The target was a GatB/YqeY domain-containing protein from Campylobacterales.

Target sequence: MELLRDQIRSDIKDAMKQKEVFRRDTLRLLSSAMKQIEVDERKELSNEDVIKIIQKQIKQREESAKQYSEAGREDLAEKENGEADIFRAYLPKQLSDSELEEKIREIANRIGAKSMADMGKMMGTATKELAGVADGKRINIAVKTVLS

Starting minibinder sequence: SRRRFEEARDAVDDVVALLLNAGVDISEEEADTAVAASNPEELERAVRTLARVMRRKEPVPNEREIKRAVEEALEKLRGVVPEEAIEELREALR

All structures and binding effects were computed rather than measured.

## Design 1: serine 38 to glutamate

The starting binder served as the reference until a design surpassed it. Its loop residue serine 38, which grazed target Lys35, was changed to glutamate. The substitution was neutral for predicted affinity and was not retained. Glu38 only brushed target Arg28, Ser32 and Lys35, apparently too loosely to form a useful charge pair.

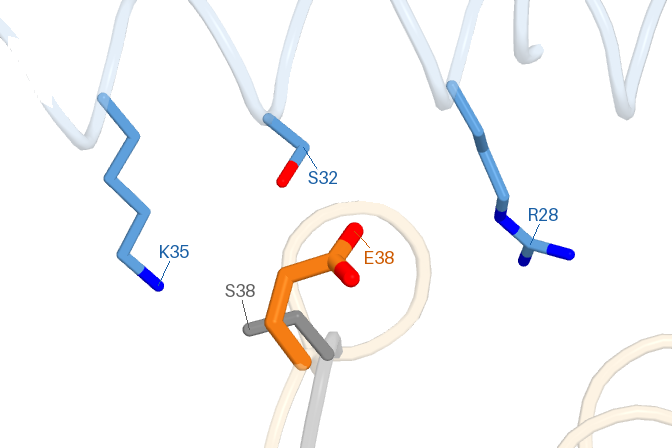
Serine 38 (gray) to glutamate (orange), with target Arg28, Ser32 and Lys35 (blue). Throughout, dashed lines are the polar contacts of just the one model drawn; only those that persist from model to model count as bonds in the text.

## Design 2: asparagine 21 to glutamate

In binder helix 1, asparagine 21 lay against target Lys17 and hydrogen-bonded to its backbone. Changing it to glutamate gave a poorer predicted binder than the reference. No reliable binding mode emerged, but glutamate lacks asparagine's side-chain hydrogen-bond donor, which may have mattered.

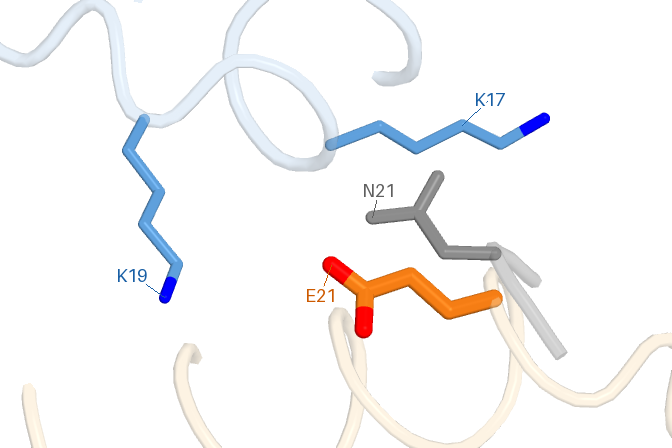
Asparagine 21 to glutamate, with target Lys17 and Lys19.

## Design 3: valine 35 to asparagine

Valine 35, in binder helix 2, contacted Ile12, Lys13 and Met16 of the target. The asparagine form was predicted to perform far worse than the reference. It could not be placed with confidence, plausibly because a polar amide suited the nonpolar Ile12 and Met16 poorly.

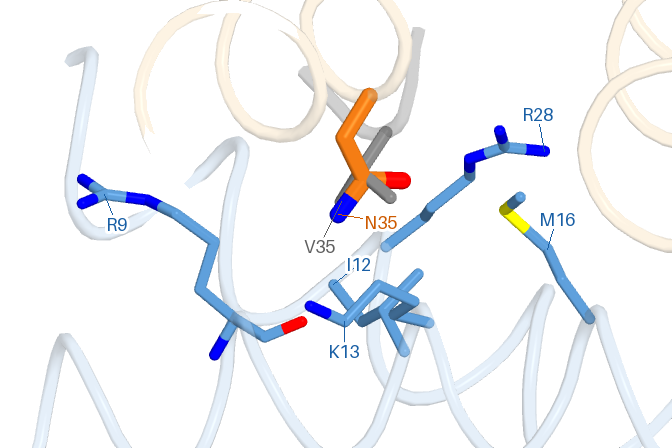
Valine 35 to asparagine, overlaid on the reference pose, with target Ile12, Lys13 and Met16.

## Design 4: aspartate 13 to tryptophan

Aspartate 13, in binder helix 1, touched target Met16 and formed salt bridges with target Arg24 and Arg28. The change to tryptophan was computed to destabilize binding. The resulting pose was uncertain; removing the charge that paired with both arginines, while adding bulk, was a likely cause.

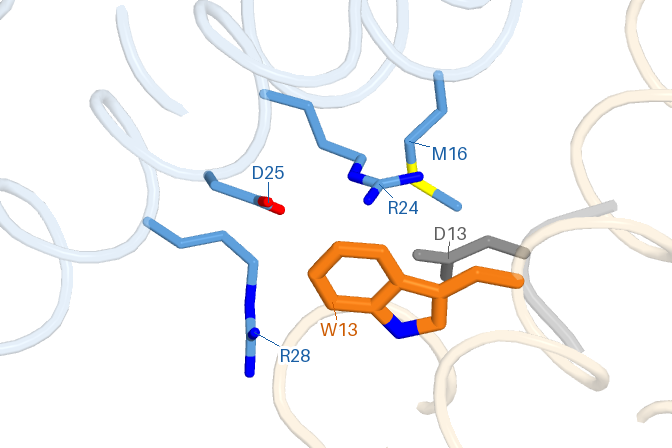
Aspartate 13 to tryptophan, with target Met16, Arg24, Asp25 and Arg28.

## Design 5: alanine 31 to phenylalanine

Alanine 31, in binder helix 2, made only marginal contact with target Lys13. The phenylalanine substitution enhanced predicted affinity, and this design became the reference. The ring rested on target Arg9, Ile12, Lys13 and Met16, probably burying nonpolar surface that a methyl group could not reach. Binder Glu28 switched its salt bridge from target Lys13 to target Arg9, packing against that arginine and nearing target Asp6. Binder Val35 lost contact with target Ile12, and binder Glu42 lost its salt bridge to target Lys35.

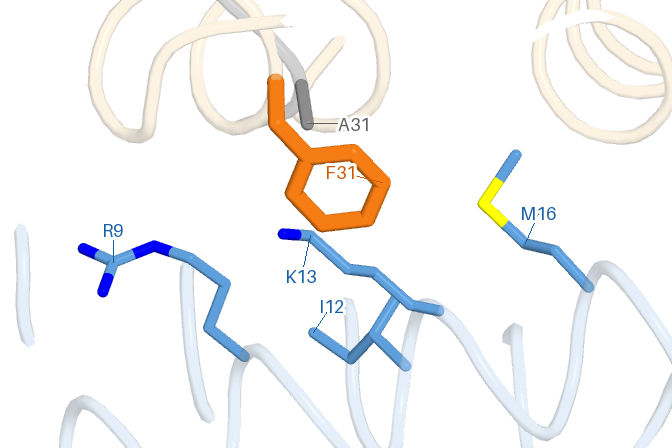
Alanine 31 to phenylalanine, with the earlier binder overlaid on the new pose beside target Arg9, Ile12, Lys13 and Met16.

## Design 6: phenylalanine 31 to tryptophan

Binder phenylalanine 31, now covering target Arg9, Ile12, Lys13 and Met16, was changed to tryptophan. This design was expected to bind less well than the reference. Trp31 kept the same partners, but binder Leu20 lost contact with target Lys13, suggesting that the larger ring disturbed neighboring packing.

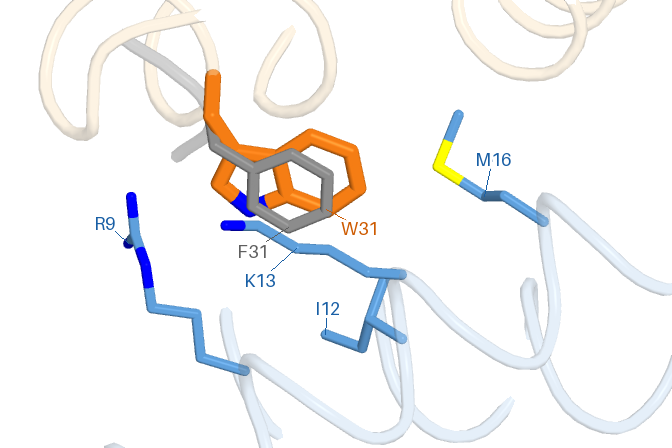
Phenylalanine 31 to tryptophan, with target Arg9, Ile12, Lys13 and Met16.

## Design 7: asparagine 21 to phenylalanine

Binder asparagine 21 still leaned on target Lys17 in the reference. The phenylalanine form performed worse in the predictions. Phe21 found no stable partner, while binder Asp13 and Leu20 lost contact with target Met16 and Lys17, respectively. The ring may have fitted this site less well than the compact amide.

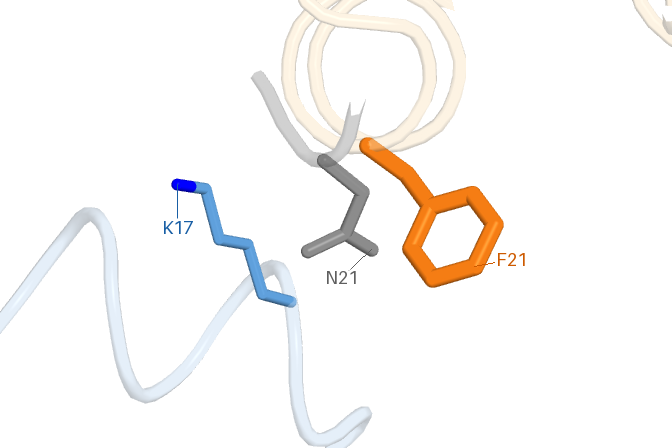
Asparagine 21 to phenylalanine, with target Lys17.

## Design 8: leucine 20 to glutamate

Leucine 20, in binder helix 1, sat against target Lys13 and Lys17. Its replacement by glutamate was strongly destabilizing for modelled binding. No dependable pose was obtained. Although the lysines are positively charged, their hydrocarbon stems may have needed a nonpolar partner here.

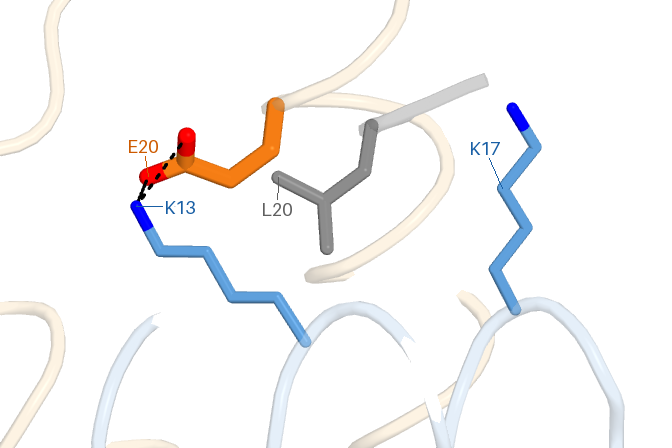
Leucine 20 to glutamate, with target Lys13 and Lys17.

## Design 9: phenylalanine 31 to asparagine

Binder phenylalanine 31, seated on the patch around target Ile12 and Met16, was changed to asparagine. The substitution greatly reduced predicted affinity. The arrangement of the complex was uncertain, but a short polar side chain presumably could not replace the ring's hydrophobic contact.

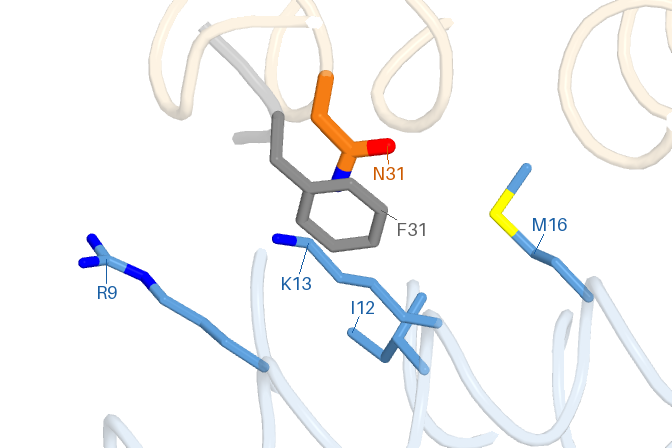
Phenylalanine 31 to asparagine, with target Arg9, Ile12, Lys13 and Met16.

## Design 10: phenylalanine 31 to tyrosine

On the same patch, changing binder phenylalanine 31 to tyrosine added a single hydroxyl group. The prediction was a much poorer binder than the reference. With no trustworthy pose, contacts could not explain the result, although burying a hydroxyl without a hydrogen-bond partner would be costly.

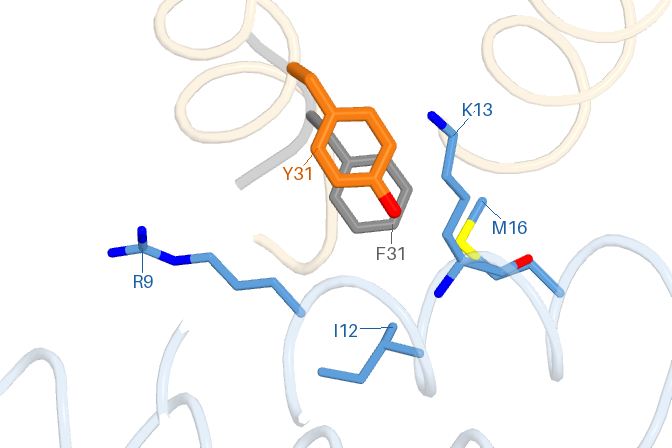
Phenylalanine 31 to tyrosine, with target Arg9, Ile12, Lys13 and Met16.

## Design 11: alanine 17 to tryptophan

Alanine 17, in binder helix 1, contacted target Met16. The tryptophan form was computed to perform far worse than the reference. It had no well-defined placement, probably because the bulky indole could not fit where the helix approached the target.

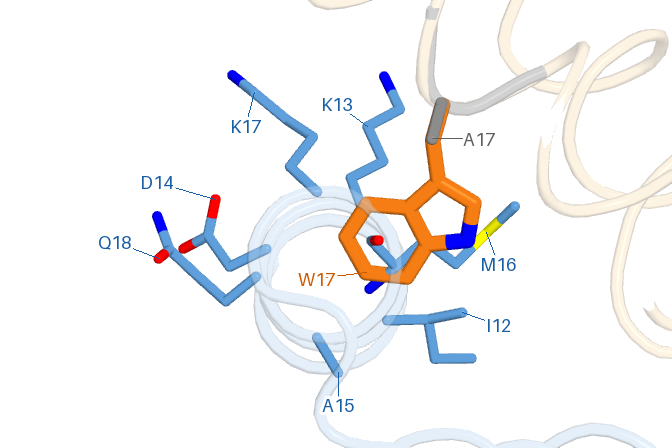
Alanine 17 to tryptophan, overlaid on the reference pose, with target residues Ile12 through Gln18.

## Design 12: alanine 17 to methionine

Binder alanine 17, against target Met16, was next changed to methionine, which is flexible and nonpolar. The change was predicted to destabilize binding severely. The pose was again unreliable, suggesting that flexibility did not compensate for extra length.

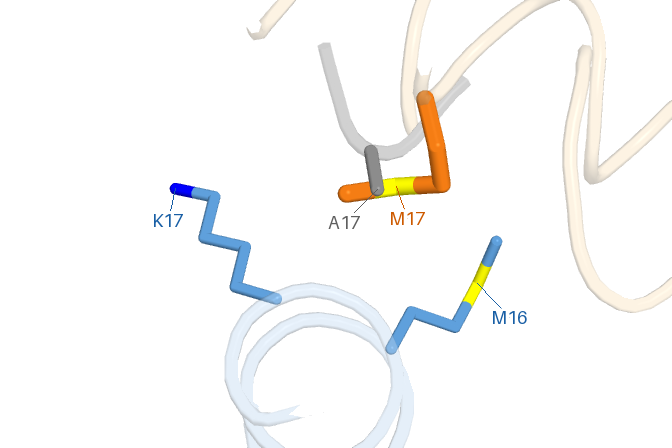
Alanine 17 to methionine, with target Met16 and Lys17.

## Design 13: alanine 36 to valine

Alanine 36, in the loop after binder helix 2, had no consistent target contact. The valine substitution enhanced predicted affinity and joined Phe31 in the new reference. Val36 reached target Ser31 and Ser32, probably filling spare space and outweighing the lost contact between binder Leu20 and target Lys13.

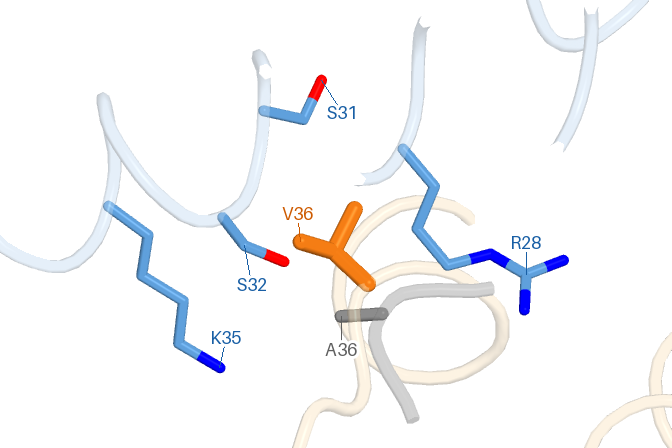
Alanine 36 to valine, with target Arg28, Ser31, Ser32 and Lys35.

## Design 14: alanine 17 to valine

Binder alanine 17, still touching target Met16, was changed to valine. This gave a poorer predicted binder than the reference. Val17 kept that contact, but binder Asp13 and Asn21 no longer packed against target Arg24 and Lys17, respectively. Even modest added bulk appeared to unsettle the helix.

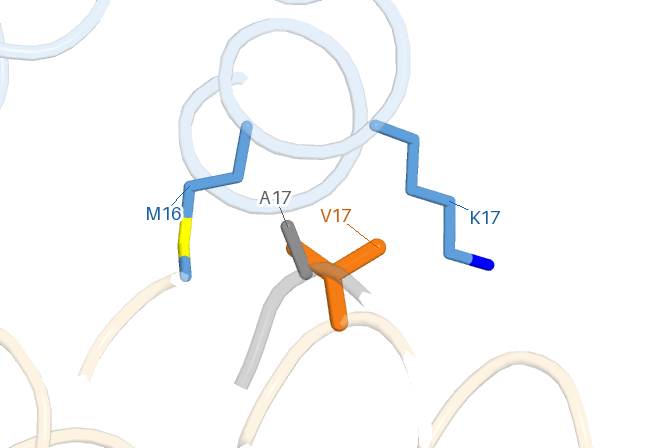
Alanine 17 to valine, with target Met16 and Lys17.

## Design 15: aspartate 14 to phenylalanine

Aspartate 14, in binder helix 1, made no persistent contact with the target. The phenylalanine form was predicted to fare far worse than the reference. No convincing pose was found, and the contacts did not explain the loss.

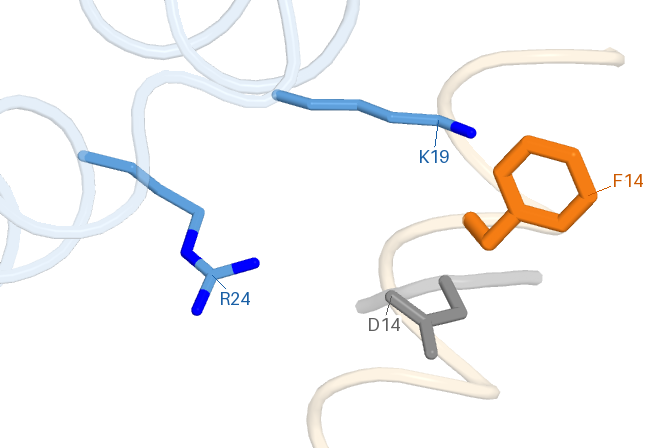
Aspartate 14 to phenylalanine, with target Lys19 and Arg24.

## Design 16: phenylalanine 31 to proline

Binder phenylalanine 31, contacting target Arg9, Ile12, Lys13 and Met16, was changed to proline. The computed effect on binding was strongly destabilizing. Pro31 retained only target Arg9. Packing was also lost between binder Arg9 and target Arg28, and between binder Glu28 and target Arg9. Target Lys13 gained a contact with binder Leu20, a salt bridge with binder Asp25 and a hydrogen bond with binder Ser27. These apparently could not offset the missing ring, and proline may also have distorted helix 2.

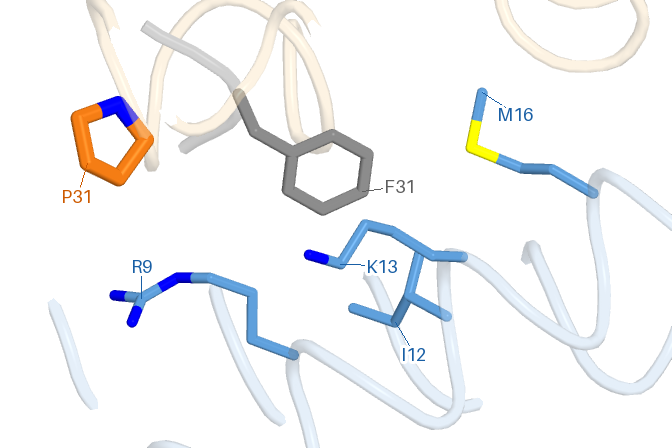
Phenylalanine 31 to proline, with target Arg9, Ile12, Lys13 and Met16.

## Design 17: glutamate 28 to aspartate

Glutamate 28, in binder helix 2, packed against target Arg9 and formed a salt bridge with it, close to the like-charged target Asp6. The aspartate substitution enhanced predicted affinity and was retained. Asp28 kept these interactions and added a salt bridge to target Lys13, which also regained contact with binder Leu20. The shorter side chain probably positioned its carboxylate to engage both basic residues.

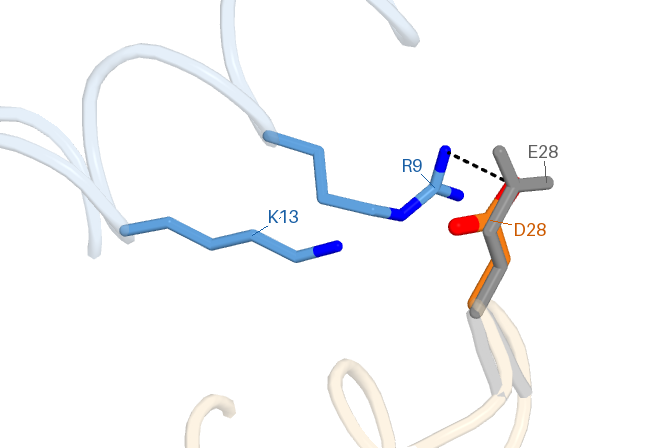
Glutamate 28 to aspartate, with target Arg9 and Lys13.

## Final design and target preferences

Design 17 was the best overall and was predicted, with a confidently modelled interface, to bind far better than the start. It combined alanine 31 to phenylalanine, alanine 36 to valine and glutamate 28 to aspartate.

Final sequence: SRRRFEEARDAVDDVVALLLNAGVDISDEEFDTAVVASNPEELERAVRTLARVMRRKEPVPNEREIKRAVEEALEKLRGVVPEEAIEELREALR

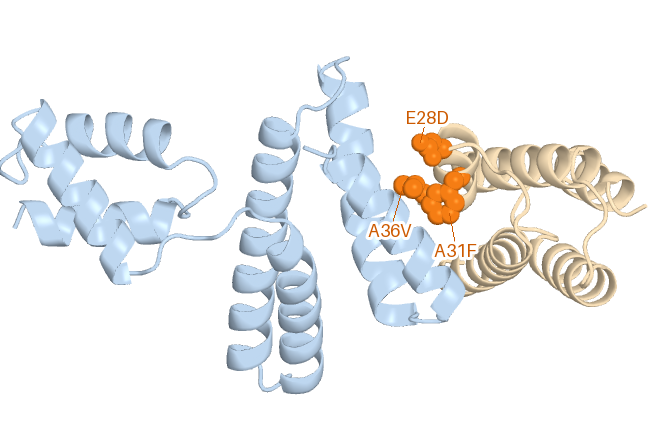
The final complex, with the target in pale blue, the binder in pale orange and side chains differing from the start as orange spheres.

The predictions favored a closely fitted nonpolar center on the helical surface around target Ile12 and Met16. The binder supplied this through Phe31, Val35, a small Ala17 and Val16, which was not varied. Alongside, they favored hydrophobic Leu20 against target Lys13 and Lys17, the compact amide of Asn21 beside target Lys17, and a modestly sized Val36 against target Ser31 and Ser32.

Around this center, the predictions favored short acidic side chains that each paired with basic neighbors: binder Asp13 with target Arg24 and Arg28, and binder Asp28 with target Arg9 and Lys13. Binder Asp10, Asp32 and Glu42 formed further salt bridges with target Arg24, Arg9 and Lys35, respectively, but their contributions were not tested.

In the binder, the predictions argued against enlarging Ala17, making Val35 polar, replacing Phe31 even with another aromatic residue, or placing large rings at positions 13, 14 or 21. Nor did a nearby positive charge justify an acid by itself: glutamate was neutral at position 38, unfavorable at 21 and strongly unfavorable at 20.